# Editing a nanobody against a Vibrionaceae DUF3850 protein

The target, a DUF3850 domain-containing protein from Vibrionaceae, poses a problem of mixed chemistry. Its site combines a strand, whose backbone offers hydrogen bonds, with helices that set oily and aromatic side chains among charges of both signs. A binder must cover the oily surface without burying polar groups that lack partners.

Every structure and outcome here comes from computation, and none from a laboratory measurement.

Target sequence: MNNFTLHEVKIQSVHFTEILAGRKTHEVRLNDRNYQVGDCLNLKEIDDNGDYTGQEMNSQITHVLEGGQYGLAEGWCVLSLANTTPMQGIRLIGYLRDRLQENCDCTEAAYPLIEKAGCTTDDAKRTVEAGRCWVDEANHFLKKIGEGVA

Starting nanobody: QVQLQQSGGGLVQAGGSLRLSCAASGRTLSIYLAGWFRQAPGKEREFVGGINFFLNLFTYADSVRGRFTISRDDAKATVYLQMNSLKPEDTAVYYCATALREGGVKDPENYEIWGQGTQVTVSS

Structure prediction before any mutation:
């Protein structure tokens, strides 16, 4: 992405919340800034009084629907924004993978202590083996997504 | 096993700028929060600004909004605090911190790993 523009815009809390939740993936705006696909919106949250809340987020414009059609007035546009929910899911998968790896490592390191206490490690070993398989699955999935997202 | 190394502080004249860096080693995709806090002598530690990586959400304290900007370089596992229009009341030791779990970005008790601190001194 070369030569993109960052547009700082205000957004009411009710809409900001919907974008954060991944339910709202668009903005309707007067196109006084010549919005282009690839540009970024810096969305600064304001409350009902017009005061900034201190929260903001960035989202990339993925499509611009120009006005003069579908009941949208000339000079206005609908900006489609990159949906952040898939990236949130990818980050969650990475977090869960790391915690599972750590748990598998810790459980495996405890095998000698379990045996000294007179207990079998059979169930723990099966759980670790399953966990490491899921770590491998997560790694393969994340690699595929990284190749497809760039 | 994440460790944080801070850099970039120092002495600057009022109205000047500094950029603080916070580099993580042992970085994973699972860092949930990164935050900047500061503590002036005789005062409690206060929140400056932070990022929720899960939501890609930036939050700033009222006292620094418009003057300070948080950015990140994921390739270097580094978070930055750009401080512009510095005032003598910004003088403090600045700490970066990270959390591996969800929590309020402003609450220092939600952060598990802390940097060593960087002195920032703003002279009038």
């Amino acid at each position: 992405m070369n030569n993109f523009t960052l547009h700082e815009v205000k957004i009411q809390s009710v809409h900001f919340t919907e974008i954060l939740a991944g339910r709202k993936t668009h903005e309707v705006r007067l196109n006084d800034r010549n919005y282009q696909v690839g540009d970024c919106l810096n969305l600064k949250e304001i409350d009902d009084n017009g005061d900034y809340t201190g929260q903001e987020m960035n989202s990339q414009i993925t499509h611009v629907l120009e006005g003069g059609q579908y009941g949208l007035a000339e000079g206005w546009c609908v900006l489609s924004l990159a949906n952040t929910t898939p990236m949130q899911g990818i980050r969650l998968i990475g977090y869960l993978r790391d915690r599972l790896q750590e748990n598998c490592d810790c459980t495996e390191a405890a095998y000698p202590l379990i045996e000294k206490a007179g207990c079998t490690t059979d169930d723990a070993k099966r759980t670790v083996e399953a966990g490491r398989c899921w770590v491998d699955e997560a790694n393969h999935f994340l690699k595929k997504i990284g190749e497809g997202v760039a | 096993q994440v460790q944080l190394q801070q850099s970039g502080g120092g002495l600057v004249q009022a109205g000047g700028s500094l950029r603080l860096s916070c580099a993580a080693s042992g970085r994973t995709l699972s860092i949930y929060l990164a935050g900047w806090f500061r503590q002036a002598p005789g005062k409690e530690r206060e929140f400056v600004g932070g990022i929720n990586f899960f939501l890609n959400l930036f939050t700033y304290a009222d006292s620094v909004r418009g003057r300070f900007t948080i950015s990140r370089d994921d390739a270097k596992a580094t978070v930055y605090l750009q401080m512009n229009s510095l005032k003598p009341e910004d003088t403090a030791v600045y700490y970066c911190a990270t959390a591996l779990r969800e929590g309020g970005v402003k609450d220092p008790e939600n952060y598990e790993i802390w940097g060593q601190g960087t002195q920032v001194t703003v002279s009038s």

Residues are numbered sequentially along each chain, not by an antibody scheme. Each trial edits the best design so far, called the parent sequence, and is compared with it.

Trial 1. F53L+L57R+T59D changes three positions in the binder's CDR2 loop. Phe53 makes a backbone hydrogen bond with target Arg91, Leu57 rests against target Phe16, Leu20 and Gln55, and Thr59 grazes target Gly54 and Gln55. Computed binding goes down sharply, and the complex has no reliable arrangement. Putting a charge against the oily Phe16 and Leu20 is a plausible cause, though the three effects cannot be separated.

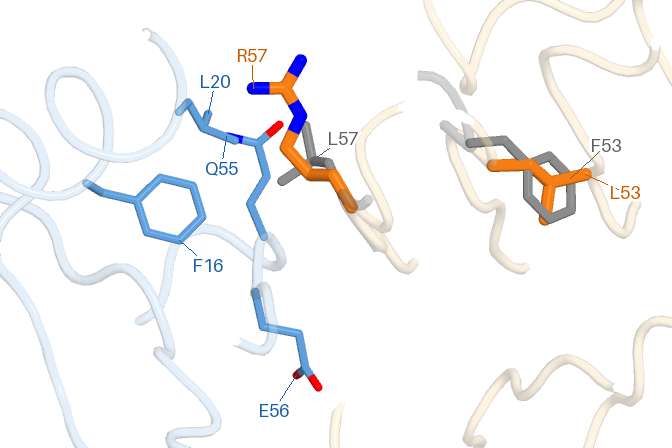
L57R and F53L overlaid on the parent's pose near target Phe16, Leu20, Gln55 and Glu56, with old side chains gray, new ones orange and target residues blue. These views use one predicted model apiece and draw its polar contacts as dashes; a bond that most other predictions lack is treated as absent in the text.

Trial 2. T59N alone replaces the threonine that lightly touches target Gly54 and Gln55. Computed binding falls steeply, leaving no dependable pose. So light a contact does not explain the loss, although threonine's branched side chain may help shape this version of the loop.

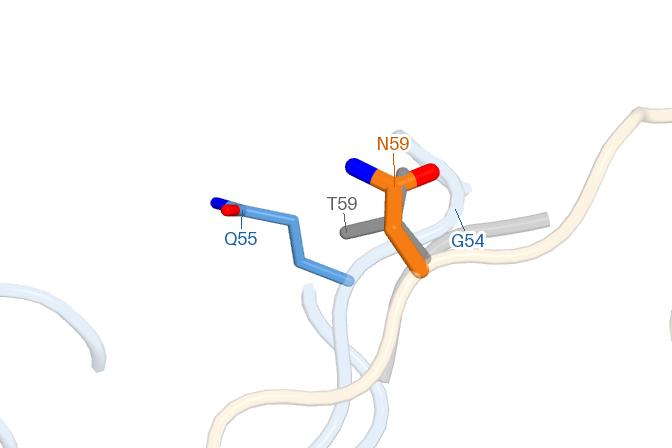
T59N beside target Gly54 and Gln55.

Trial 3. S30G+F54Y+L100F reaches all three binder loops. Ser30 in CDR1 lies against target Tyr95 and hydrogen-bonds to Asp98 and Arg99. Phe54 in CDR2 covers target Gln88 and Leu92, while Leu100 in CDR3 has a backbone hydrogen bond with target Tyr95. The result is a large drop in computed binding, with no trustworthy placement. Losing the serine hydroxyl could be responsible, as could crowding by either larger side chain.

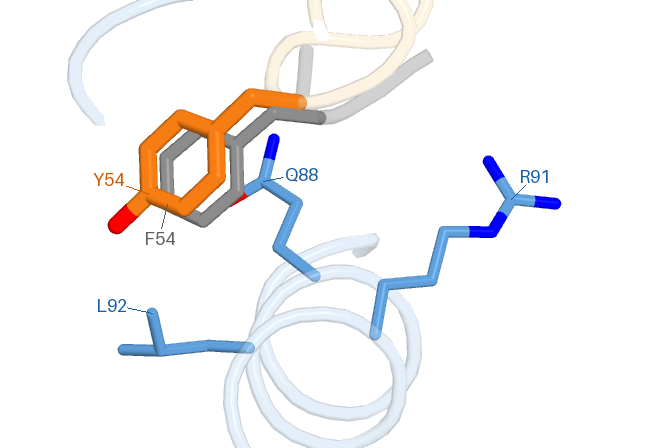
F54Y with target Gln88, Arg91 and Leu92.

Trial 4. N56E alters a CDR2 asparagine that only skims target Glu56, Met57 and Asn58. Computed binding goes up, and the edit enters the parent sequence. The binder's new Glu56 lies along target Arg91 and forms a salt bridge with it, so the added reach and negative charge probably account for the gain. Other contacts shift too. The backbone bond with target Arg91 passes from binder Phe53 to Phe54, the one with target Tyr95 passes from binder Leu100 to Ile31, and binder Tyr32 settles against Tyr95.

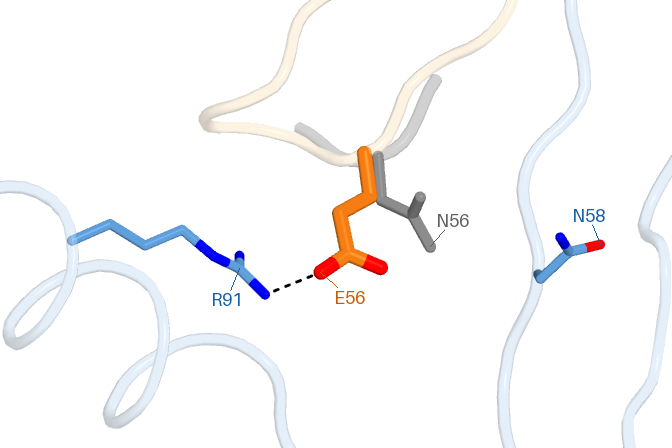
N56E with target Asn58 and Arg91.

Trial 5. R27A trims a CDR1 arginine that, in this parent, forms a salt bridge with target Asp105. Down goes computed binding, by a wide margin, and the pose becomes uncertain. Alanine has neither the charge nor the length to pair with aspartate, which suggests that the bridge anchors this end of the interface.

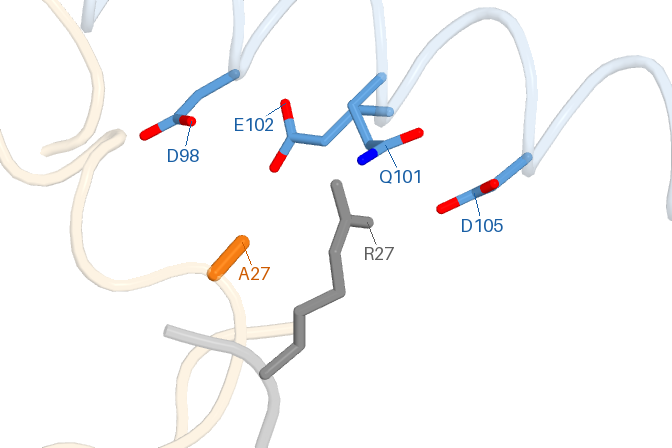
R27A overlaid on the parent's pose, with target Asp98, Gln101, Glu102 and Asp105.

Trial 6. T59N is now made in the parent carrying Glu56, where binder Thr59 still just grazes target Gly54 and Gln55. Computed binding goes down, and the edit is left behind. Asn59 sits more snugly on both residues, while the backbone bond with target Tyr95 moves from binder Ile31 back to Leu100. These changes offer no clear reason for the decline, and they show that closer local contact need not improve the whole.

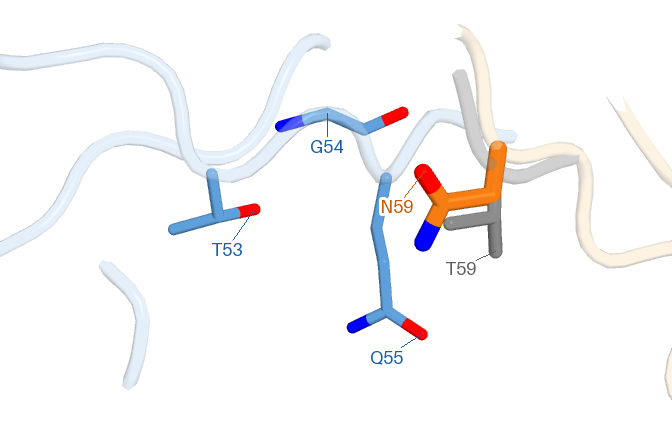
T59N with target Thr53, Gly54 and Gln55.

Trial 7. R27I+S30I+T59N replaces the binder arginine paired with target Asp105, the serine that touches target Tyr95 and hydrogen-bonds to Asp98, and the threonine near the target's strand. Computed binding drops heavily, and no convincing complex emerges. Isoleucine can reproduce neither the salt bridge nor a side-chain hydrogen bond. The loss agrees with R27A, but no single edit can be blamed.

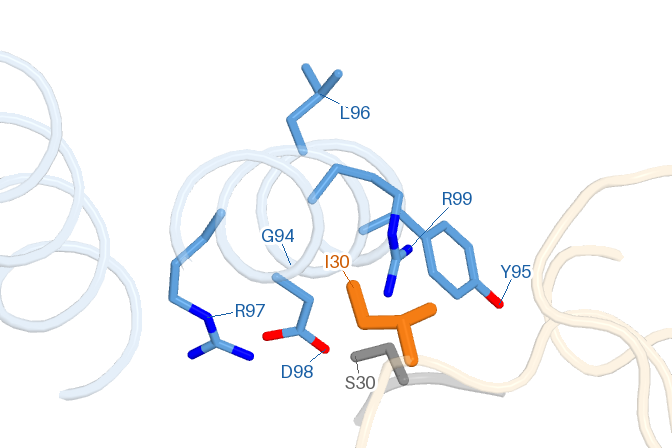
S30I overlaid on the parent's pose, with target Gly94 through Arg99.

Trial 8. Y32F+L55T+L57P edits binder Tyr32, which leans on target Tyr95, Leu55, which brushes target Leu20 and Gln88, and Leu57, which covers target Phe16, Leu20 and Gln55. This variant loses much of its computed binding and has no settled pose. Proline is one suspect, since it removes leucine's oily reach and constrains the backbone next to binder Phe58, which pairs with the target's strand.

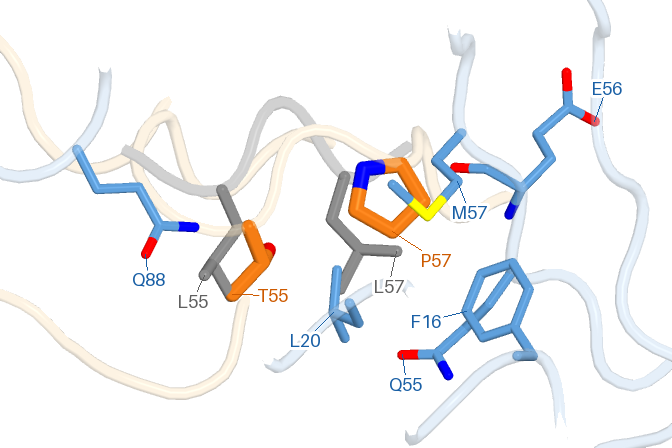
L57P and L55T overlaid on the parent's pose, with target Phe16, Leu20, Gln55, Glu56, Met57 and Gln88.

Trial 9. I31T puts a smaller, polar side chain on the CDR1 residue that makes a backbone hydrogen bond with target Tyr95. Computed binding goes far down. Thr31 keeps no consistent contact, and binder Phe54 loses its backbone bond with target Arg91. Threonine has the same backbone atoms as isoleucine, so the effect is probably indirect: in this parent, the larger side chain may help position the loops.

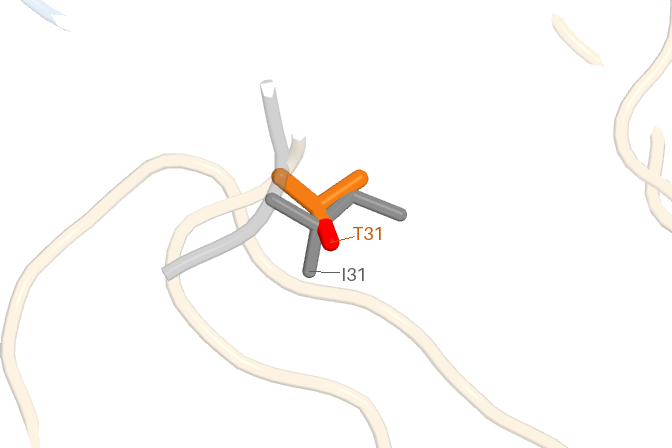
I31T, with no target residue close enough to be drawn.

Trial 10. L29K+F53L+L57E changes binder Leu29, which rests on target Glu102, Phe53, now only brushing target Arg91 and Tyr95, and Leu57, on target Phe16, Leu20 and Gln55. A steep fall in computed binding follows, with no credible pose. Lysine might in principle pair with Glu102, but glutamate on the oily patch could outweigh any such benefit. The combination leaves the cause open.

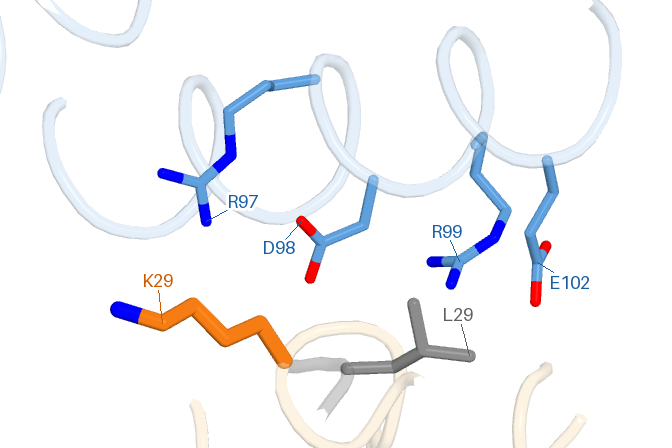
L29K overlaid on the parent's pose, with target Arg97, Asp98, Arg99 and Glu102.

Trial 11. S30A+I31Y+L100I alters binder Ser30, which touches target Tyr95 and hydrogen-bonds to Asp98, Ile31, with its backbone bond to Tyr95, and Leu100, which skims target Arg99 and Glu102. Computed binding is much lower. Ala30 still touches Tyr95 but loses the bonds to Asp98, and neither Tyr31 nor Ile100 holds a lasting contact. Binder Tyr32 and Phe54 also stop packing against Tyr95, and Phe54 loses its bond with Arg91. Together the edits seem to loosen the hold on this helix.

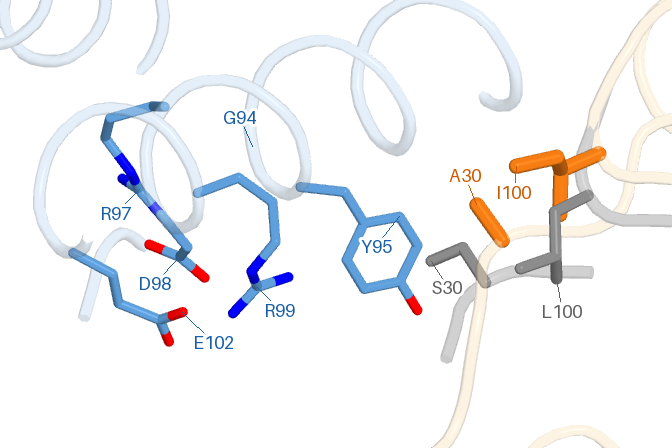
S30A and L100I with target Gly94, Tyr95, Arg97, Asp98, Arg99 and Glu102.

Trial 12. L57Q swaps the binder leucine on target Phe16, Leu20 and Gln55 for an uncharged polar residue of similar size. Computed binding goes down severely, and the nanobody has no reliable placement. This isolates position 57. Since even a neutral amide is costly, the patch probably needs hydrocarbon, which also fits the losses in variants with arginine, glutamate or proline here.

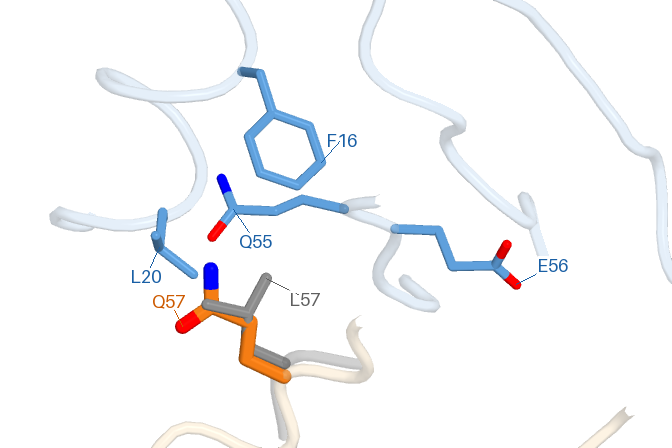
L57Q overlaid on the parent's pose, with target Phe16, Leu20, Gln55 and Glu56.

Trial 13. L55R adds a positive charge where binder Leu55 lightly touches target Leu20 and Gln88. Computed binding declines. Arg55 makes the same faint contacts, and binder Phe54 loses its backbone bond with target Arg91. The arginine finds no acidic partner and may unsettle the neighbouring backbone.

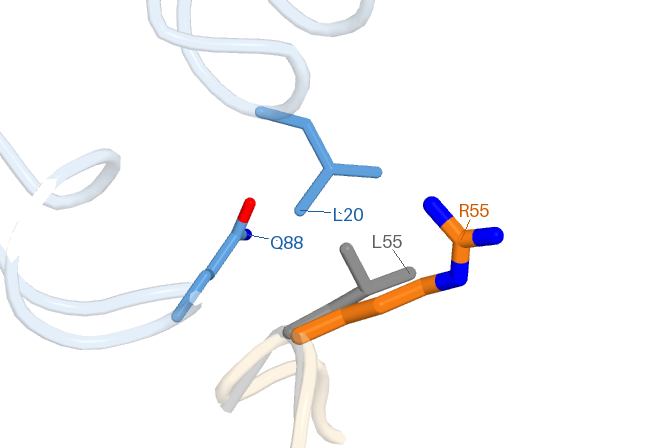
L55R with target Leu20 and Gln88.

Trial 14. F53Q+F54I+T59N edits CDR2 at three positions. Binder Phe53 skims target Arg91 and Tyr95. Phe54 lies against target Gln88 and Tyr95 and has backbone bonds with Arg91 and Tyr95, while Thr59 grazes target Gly54 and Gln55. Computed binding rises, and all three edits are carried forward. Gln53 and Ile54 each make a backbone bond with Arg91, Ile54 nestles against Arg91, Leu92 and Tyr95, and Asn59 sits closely on Gly54 and Gln55. Binder Leu55 now presses on Gln88, and Leu100 takes over Ile31's bond with Tyr95. Replacing two bulky rings may let the loop fit the helix better, but the credit belongs to the set, especially as T59N alone twice lowers computed binding.

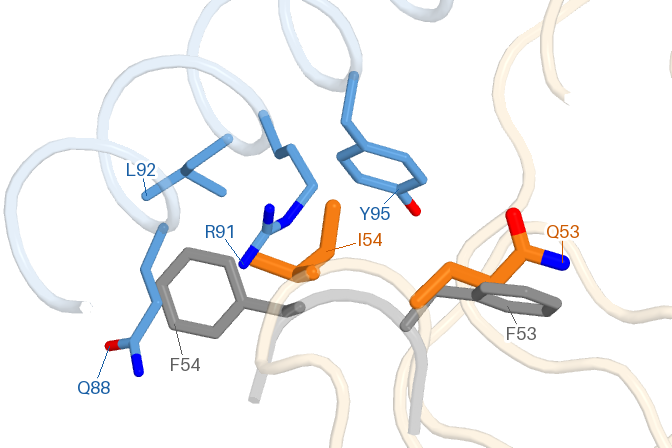
F54I and F53Q with target Gln88, Arg91, Leu92 and Tyr95.

Trial 15. I31T is made in this new parent, where binder Ile31 has no consistent target contact. Computed binding goes up, and the edit is kept. Thr31 only brushes target Tyr95, too little to explain the gain. Unlike in trial 9, position 31 has no bond with Tyr95 to lose, which may free it to take a smaller, polar residue.

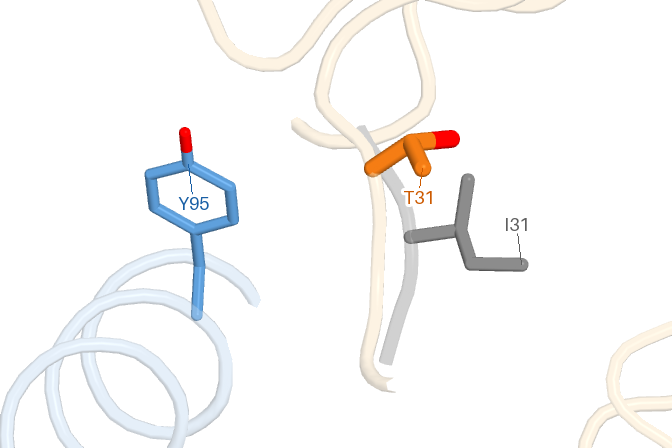
I31T beside target Tyr95.

The best design overall carries I31T+F53Q+F54I+N56E+T59N. Its modelled interface is confident, and its computed binding is far above that of the starting nanobody.

Final nanobody: QVQLQQSGGGLVQAGGSLRLSCAASGRTLSTYLAGWFRQAPGKEREFVGGINQILELFNYADSVRGRFTISRDDAKATVYLQMNSLKPEDTAVYYCATALREGGVKDPENYEIWGQGTQVTVSS

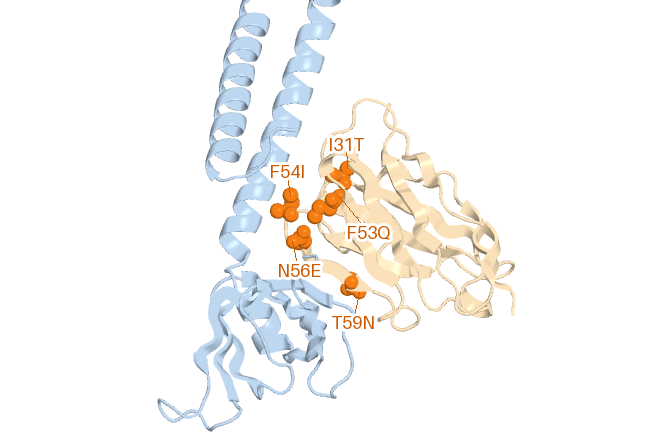
The whole final complex, with the target pale blue, the binder pale orange and side chains that differ from the start as orange spheres.

For this target, the predictions favor an oily anchor supported by matched charges. Single edits give the clearest evidence: binder Leu57 on target Phe16 and Leu20, binder Arg27 paired with target Asp105, and binder Glu56 paired with target Arg91. Along the helix, the best design uses a branched hydrocarbon at 54 against Arg91, Leu92 and Tyr95, an aromatic ring at 32 against Tyr95, and a small hydroxyl side chain at 30 for Asp98, though these positions are only tested in combinations. Binder Phe58 and Tyr60, never edited, pair their backbones with target Glu56 and Gly54.

The predictions argue against polar or charged residues at binder position 57, losing the positive charge at 27, and arginine at 55. Positions 31 and 59 have no fixed preference, so edits there are best judged afresh whenever the neighbouring residues change.